User: The target is a ThiS family protein from Rhodobacterales.

Target sequence: MSDPVKVHLWSSLTRFTDGERVIEVEADTAGGVLKALKDAYPGLAPVLDAGVSVVIEDEMAPSLHTQVGAGAQVYLMQRLKGG

Starting antibody Fv, numbered sequentially along each chain: VH: QVQLVQSGGGLVQPGGSLRVSCAASGFDLKKNIIDWVRQAPGKGFEWVGRSGSKLFKYTTEYAASVRGRFTISRHTSEDLLYLELNTVKTEDTAVYFCARGRDDPAERYQNNSAFAIWGQGTMVTVSS VL: DIQMTQSPSSVSASVGDRVIITCRASQGIDYNLAWYQQKPGRAPRLLIYDADSLESGVPSRFSGRGSGTEFTLTINSLQPEDFATYYCQQFDSLPWTFGGGTKVEIK

Computed backbone of the complex, before any changes:
Amino acid sequence: MSDPVKVHLWSSLTRFTDGERVIEVEADTAGGVLKALKDAYPGLAPVLDAGVSVVIEDEMAPSLHTQVGAGAQVYLMQRLKGG
Amino acid sequence: QVQLVQSGGGLVQPGGSLRVSCAASGFDLKKNIIDWVRQAPGKGFEWVGRSGSKLFKYTTEYAASVRGRFTISRHTSEDLLYLELNTVKTEDTAVYFCARGRDDPAERYQNNSAFAIWGQGTMVTVSS
Amino acid sequence: DIQMTQSPSSVSASVGDRVIITCRASQGIDYNLAWYQQKPGRAPRLLIYDADSLESGVPSRFSGRGSGTEFTLTINSLQPEDFATYYCQQFDSLPWTFGGGTKVEIK
């Protein structure tokens, strides 16, 4: 199996992960990352389902099908409401 | 040391134009969203607008009260941000601050963050 | 636009007092709320982010709580350097909006 993807959470999400800022998951796509996070931390589901963007290697993933490399650094970005 | 250093400002007549500058020190301006916030004398704060980081392709957003009159731009190859105030009104009189989010890599990729770093403020006075 | 209503507008207090400042949002903002301290002629200083998280270098006598629409800033055992004006700010949706401020004055 390849190296796990490291998912970096914005600070307010750590209340759902027992204080963990970086979560390692096994996933091949941006959508797979989100599913793995929800499986590991069900408390994240409402936030993730409301919509987040996925940033991979300083680039915004254009879709949830975007592939994620082994050991990639992945960041979640809260989508702005409204506008 | 991480800081925002402002310059420009001063007195301008209604209908005139003025530029305020915001220089980054100790961090990469291209990777950070920068907001402009103003405070009229003796009053609270009003958000003016912002420039997105490189991740957001430097897109700009403005408060309704200034849209079409103010322009936020970044100097190419420099750690400088400009706020250009055009067609100014007396109600634009305020101290103008530039501000940046928290110094945390995960927060740098957020569209929204509390403002941890503030410039020192630049007074703009619009008076006949 | 989200309106932020802050109360009280001013409070007179003595050193050692406990001061509580409230902030209400006109719609839910989750935990996307900051508290700032401002002294005359100076830029604001971030005290609390994400409603209840203490910014680095801020004394532990400051604390925040709340979520959704109701938020409080508490100053436990007021110190001489805490006489200032305090503002809340939502960072949930543009345009960012601020409370009207609370001036904490020496009694």

Expert: Every structure and change in binding described here is a computed prediction, not a measurement.

User: The first trial is VH R50L + VH N111D + VL Y31N. VH Arg50 grazes the target's Leu80, VH Asn111 packs against it, and VL Tyr31 rests on the target's Arg15. Do these changes make the binder stickier?

Expert: No, it is predicted to be less sticky, so the start remains the working design. VH Asp111 still meets target Leu80 and VL Asn31 hydrogen-bonds to target Arg15, but VH Leu50 makes no lasting contact. VH Gln110 also loses its bond to the target's Gln78 backbone. Disturbance of CDR-H3 may be the cost, though no single change can be blamed.

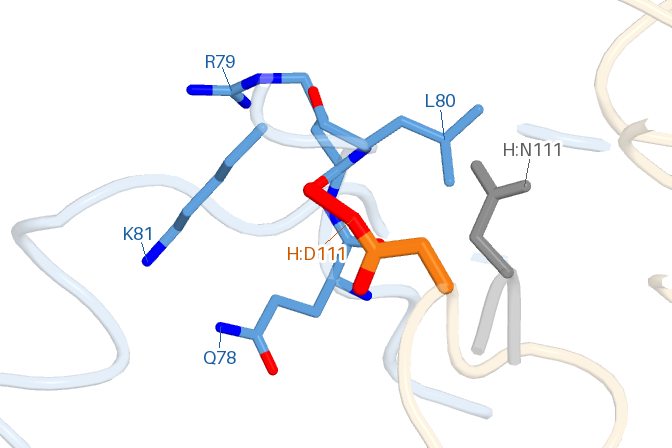
VH N111D beside target Gln78 to Lys81, with the old side chain gray, the new one orange and target residues blue. Here and below, any dashes link polar atoms that lie close in one sampled model; the discussion ignores those that don't recur across predictions.

User: VL Asp30 forms a salt bridge with target Lys81, VL Tyr49 brushes target Ser11, and VL Asp50 touches target Ser11 and Ser12. Does VL D30Y + Y49N + D50A retain, exceed or fall short of the working design's binding?

Expert: It retains the predicted binding and is not adopted. VL Tyr30 hydrogen-bonds to target Lys81, VL Asn49 to target Ser11, and the VL Ala50 backbone to target Arg15. These bonds plausibly offset those lost.

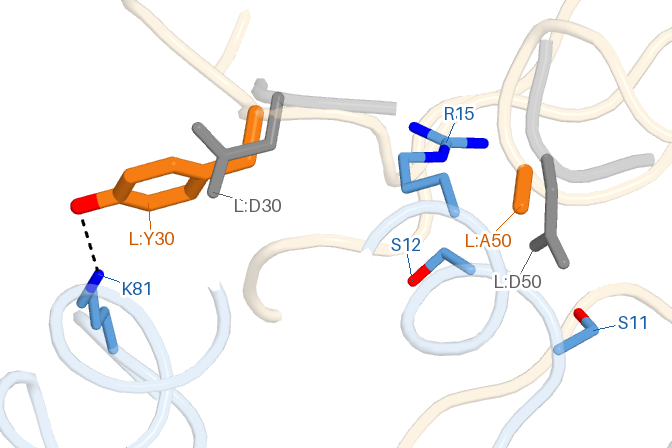
VL D50A and D30Y with target Ser11, Ser12, Arg15 and Lys81.

User: VL Tyr31 lies against target Arg15. Tighter or looser binding after VL Y31F?

Expert: Neither, really, in the prediction, so tyrosine stays. Phenylalanine covers the same arginine, suggesting that the hydroxyl adds little.

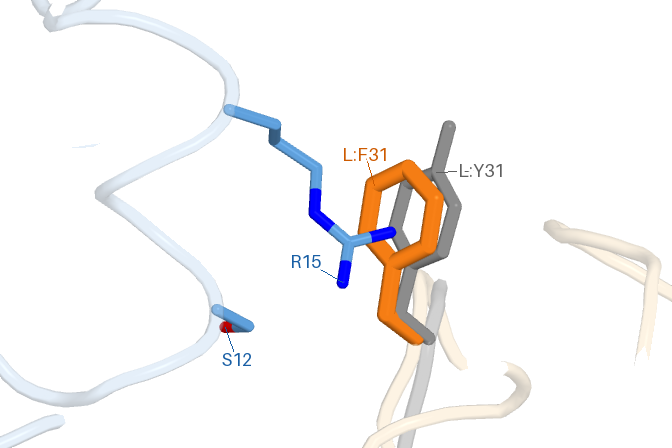
VL Y31F near target Ser12 and Arg15.

User: VH Gln110 packs against target Trp10 and hydrogen-bonds to the target backbone at Leu76 and Gln78. VH Asn111 touches target Leu80, and VL Tyr31 target Arg15. Is VH Q110Y + VH N111F + VL Y31Q a stronger binder?

Expert: No, it is predicted to be far weaker and is dropped. No reliable bound arrangement emerges, so the new contacts are unknown. Two bulky rings may fit poorly where smaller amides sat against the target.

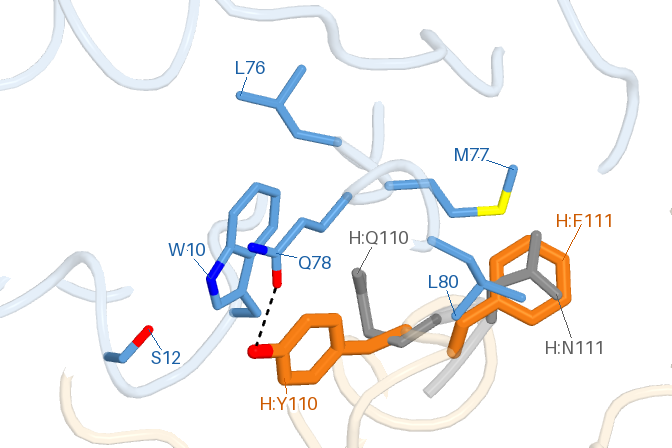
VH Q110Y and N111F among target Trp10, Leu76, Gln78 and Leu80.

User: VH Glu107 hydrogen-bonds to target Ser11, VH Gln110 holds the target backbone, and VL Asp30 pairs with target Lys81. Which binds more tightly, VH E107V + VH Q110M + VL D30N or the working design?

Expert: The working design is predicted to, and it stays. VH Met110 still touches target Trp10 but lacks the backbone bonds, while VH Val107 and VL Asn30 find no stable partner. Losing these polar interactions together probably explains the decline.

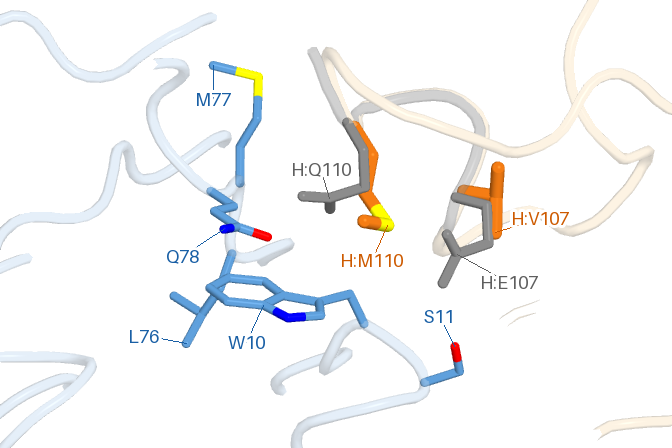
VH Q110M and E107V with target Trp10, Ser11, Leu76 and Gln78.

User: VL Gly28 only skims target Lys81. Does VL G28N raise, lower or preserve binding?

Expert: It preserves predicted binding, and glycine is kept. Asparagine hardly reaches that lysine either, so the position seems peripheral.

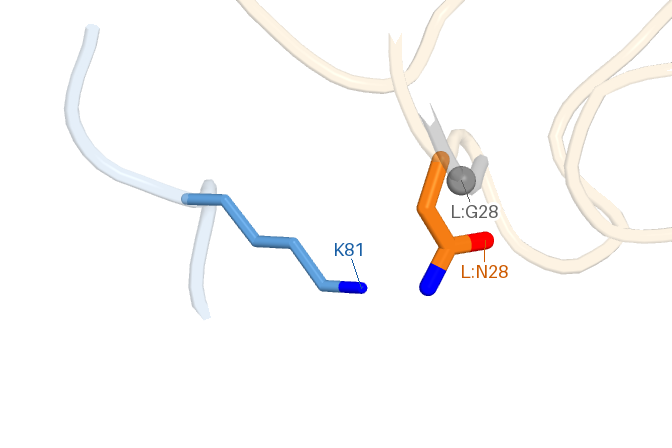
VL G28N near target Lys81.

User: VH Tyr109 packs against target Val55, Asp58 and Tyr75, hydrogen-bonding to the aspartate, while VH Glu107 bonds to target Ser11. Does VH E107R + Y109L make the binder stickier?

Expert: No, it is expected to be less sticky and is set aside. The modelled complex is too uncertain to show contacts. Reversing one charge and removing a hydroxyl may disrupt both sets of hydrogen bonds, but the effects cannot be separated.

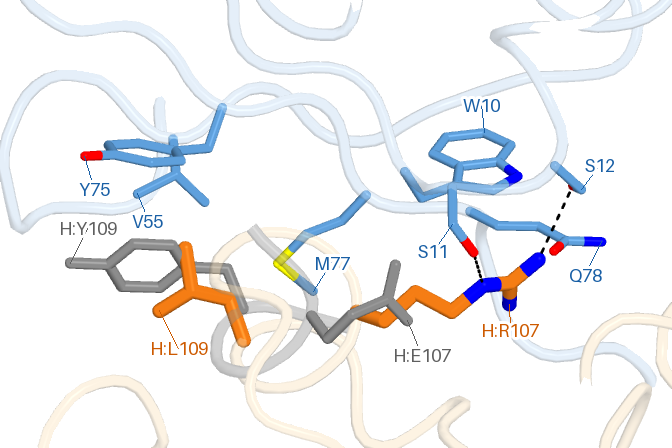
VH Y109L and E107R with target Trp10, Ser11, Val55 and Tyr75.

User: Back at VL Gly28, on the fringe of target Lys81, does VL G28S retain, exceed or fall short of the working design's binding?

Expert: It retains it, as computed, and is not carried forward. Serine makes no persistent target contact, again suggesting a position with little to contribute.

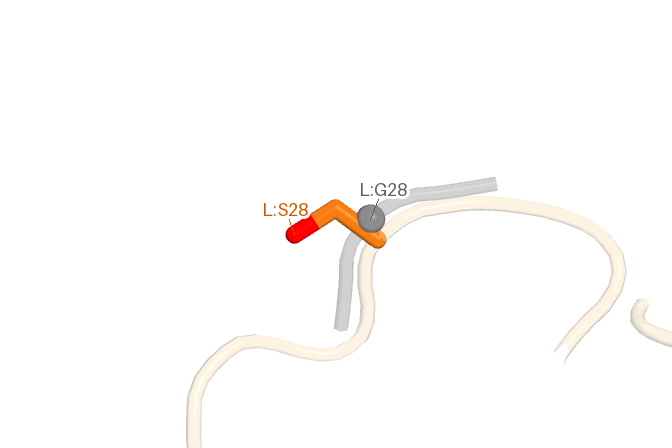
VL G28S, with no target residue close enough to draw.

User: VH Tyr109 touches target Val55, Asp58 and Tyr75, VL Asp50 meets target Ser11 and Ser12, and VL Trp96 presses on target Leu80. Tighter or looser after VH Y109I + VL D50Q + VL W96F?

Expert: Neither, by prediction, so the working design stands. VH Ile109 gives up target Asp58 but adds target Met77, VL Gln50 bonds to target Ser12, and VL Phe96 scarcely reaches target Leu80. New hydrophobic packing may balance the losses.

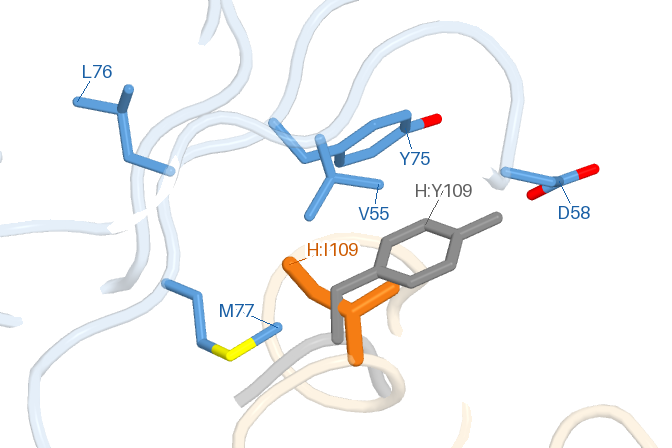
VH Y109I among target Val55, Asp58, Tyr75 and Met77.

User: VL Ser93 sits against target Lys81. Is the VL S93Y variant a stronger binder?

Expert: Yes, it is predicted to be stronger and becomes the working design. The tyrosine in CDR-L3 covers target Lys81 and Gly82, and VL Leu94 gains a backbone-to-backbone hydrogen bond with that lysine and packing against that glycine. The larger side chain probably helps settle the target's tail along the loop, outweighing the loss of the VL Asp30 salt bridge.

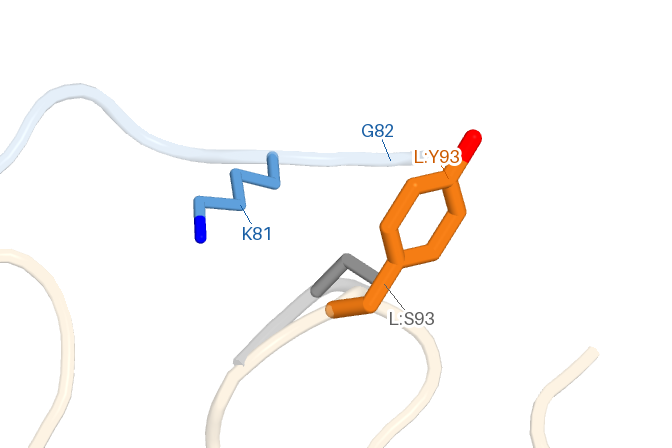
VL S93Y beside target Lys81 and Gly82.

User: Next door, VL Asp92 packs against target Lys81 and forms a salt bridge with it. Which binds more tightly, VL D92Y or the working design?

Expert: The working design, by a large predicted margin, so aspartate stays. VL Tyr92 touches and hydrogen-bonds to the lysine but cannot pair with its charge, and VL Leu94 loses target Gly82. This lone change suggests that the salt bridge helps anchor the tail, although added bulk may also matter.

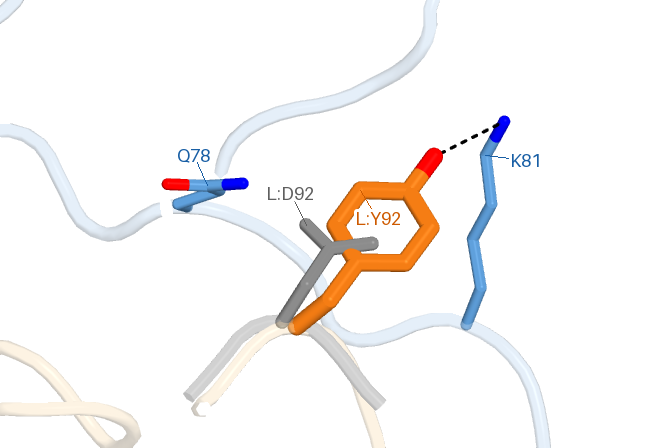
VL D92Y with target Gln78 and Lys81.

User: VH Leu55 contacts target Val55, Glu59 and Met60, VL Asp50 contacts target Ser11 and Ser12, and VL Tyr93 covers target Lys81 and Gly82. Does VH L55F + VL D50K + VL Y93D raise, lower or preserve binding?

Expert: It lowers predicted binding sharply and is discarded. VH Phe55 adds target Asp58, but VL Lys50 only grazes the target. VL Asp93 bonds to the tail's backbone, yet VL Leu94 loses the contacts it gained with the tyrosine. A loosened tail is one likely contributor, and the charge reversal at VL 50 may be another.

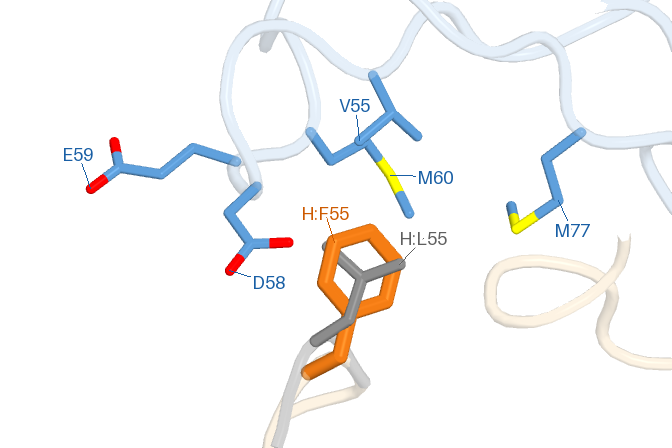
VH L55F among target Val55, Asp58, Glu59 and Met60.

User: VH Tyr109 hydrogen-bonds to target Asp58 and packs against target Val55 and Tyr75, while VL Ser53 has no regular partner. Does VH Y109K + VL S53F make the binder stickier?

Expert: Yes, it is predicted to be stickier, and both changes join the working design. VH Lys109 forms a salt bridge with target Asp58, bonds to the target's Glu57 backbone and still touches target Tyr75. VL Phe53 reaches target Ser11, although some hydrogen bonds to that serine disappear. A positive charge suits this acidic loop and the ring adds surface, so either or both could be responsible.

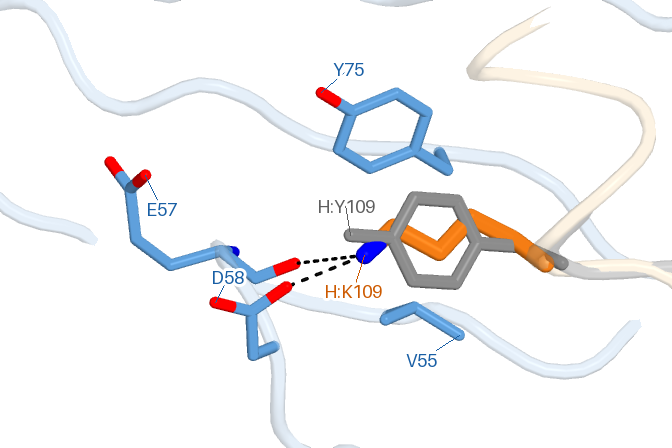
VH Y109K with target Val55, Glu57, Asp58 and Tyr75.

User: VL Tyr31 now touches target Ser12 as well as Arg15. In this setting, does VL Y31F retain, exceed or fall short of the working design's binding?

Expert: It retains the expected binding and is not taken up. The ring keeps both contacts, so the hydroxyl again looks dispensable.

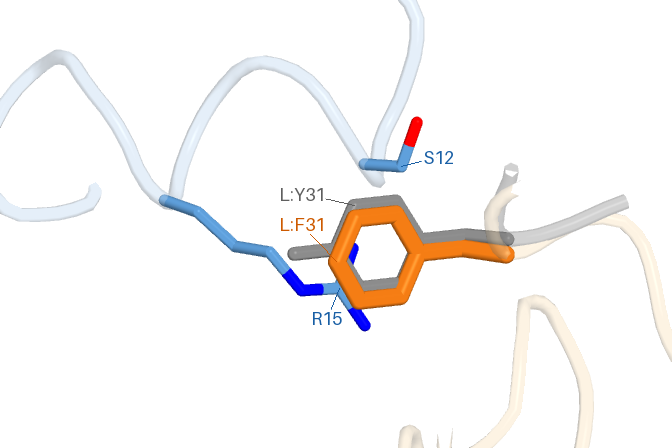
VL Y31F beside target Ser12 and Arg15.

User: VH Phe56 rests on target Met60 and Met77. VH Gln110 touches target Trp10 and Met77 and bonds to the target backbone at Leu76 and Gln78. VL Tyr31 meets target Ser12 and Arg15. Tighter or looser after VH F56L + VH Q110N + VL Y31F?

Expert: Tighter, as modelled, and all three changes are carried forward. VH Leu56 keeps target Met77, VL Phe31 keeps target Arg15, and VH Asn110 packs against target Trp10 and Gln78, still bonding to the latter's backbone. VH Leu55 gains target Met60 and Met77. The smaller VH side chains may permit a closer fit. VL Y31F alone looks neutral, which points toward the VH pair without isolating either.

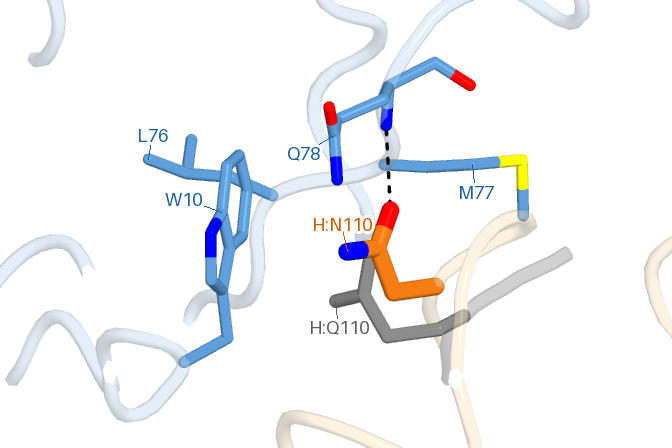
VH Q110N among target Trp10, Leu76, Met77 and Gln78.

User: VH Asn111 touches target Met77 and Leu80 and bonds to the target's Gln78 backbone. VL Phe53 lies on target Ser11 and Arg15, and VL Tyr93 on target Lys81 and Gly82. Is VH N111G + VL F53K + VL Y93D a stronger binder?

Expert: No, it is predicted to be much weaker, so the working design stays. VH Gly111 loses its hold on the target. VL Lys53 makes hydrogen bonds but puts a positive charge near target Arg15. VL Asp93 bonds to the tail, while VL Asp92 loses its salt bridge. Lost packing and poorer charge pairing probably combine.

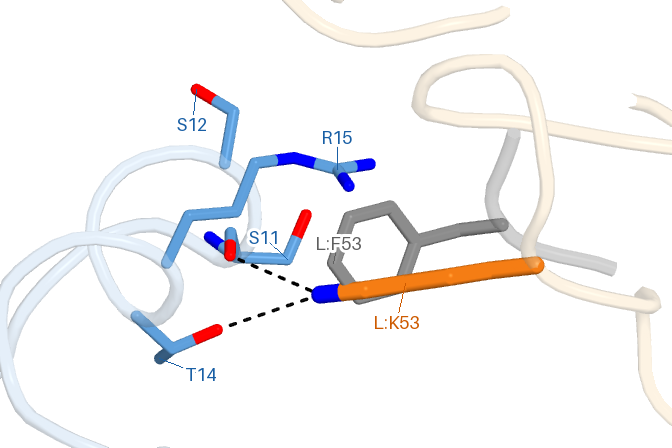
VL F53K near target Ser11, Ser12, Thr14 and Arg15.

User: VH Leu56 touches target Met77, VH Glu107 packs against target Trp10 and bonds to target Ser11, and VL Asp50 bonds to target Ser12 and Arg15. Which binds more tightly, VH L56M + VH E107I + VL D50N or the working design?

Expert: The working design is predicted to bind far more tightly and is kept. VH Met56 and VL Asn50 largely preserve their contacts, but VH Ile107 loses target Ser11 and only brushes target Trp10. Removing the glutamate's hydrogen bonds is a plausible cause, though the other changes may contribute.

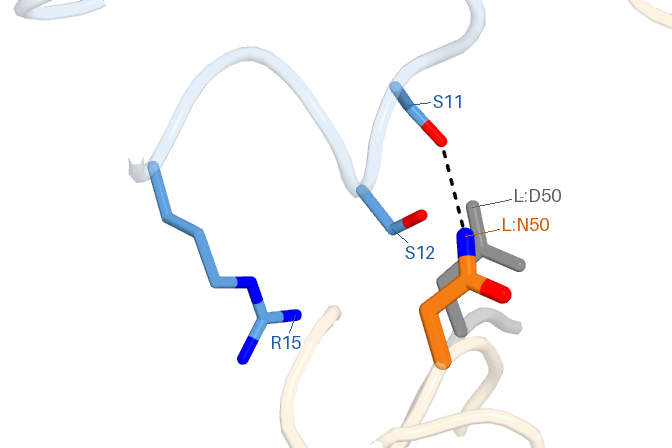
VL D50N with target Ser11, Ser12 and Arg15.

User: Which design is best overall?

Expert: It carries VH F56L + Y109K + Q110N and VL Y31F + S53F + S93Y. It is predicted to bind far better than the start, with a confidently modelled interface.

Its sequence is: VH: QVQLVQSGGGLVQPGGSLRVSCAASGFDLKKNIIDWVRQAPGKGFEWVGRSGSKLLKYTTEYAASVRGRFTISRHTSEDLLYLELNTVKTEDTAVYFCARGRDDPAERKNNNSAFAIWGQGTMVTVSS VL: DIQMTQSPSSVSASVGDRVIITCRASQGIDFNLAWYQQKPGRAPRLLIYDADFLESGVPSRFSGRGSGTEFTLTINSLQPEDFATYYCQQFDYLPWTFGGGTKVEIK

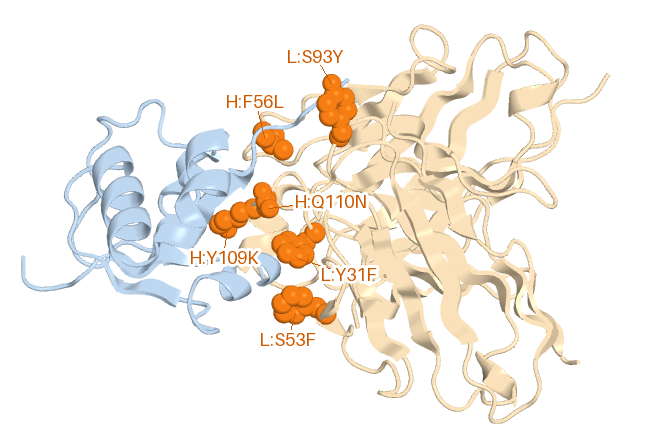
The whole final complex, with the target pale blue, the binder pale orange and side chains that differ from the start as orange spheres.

User: What does this target want from a binder?

Expert: The predictions favor holding the target's tail with CDR-L3: aspartate at VL 92 for target Lys81, and tyrosine at VL 93 over target Lys81 and Gly82. Single changes support both. VL Leu94 and VL Trp96 add hydrophobic contact with target Leu80.

The other preferences come from combined changes and are less certain. In CDR-H3, the predictions favor glutamate at VH 107 for target Ser11, lysine at VH 109 for target Asp58, and small amides at VH 110 and 111 for the target's Gln78 backbone. Leucines at VH 55 and 56 suit the patch around target Met77, and aromatic rings at VL 31 and 53 suit target Arg15.

The changes tried at VL 28 make little predicted difference. The predictions argue against giving up the VL Asp92 salt bridge and, more tentatively, against replacing VH Glu107, putting rings at VH 110 and 111, using aspartate at VL 93, or placing lysine at VL 50 or 53, near target Arg15.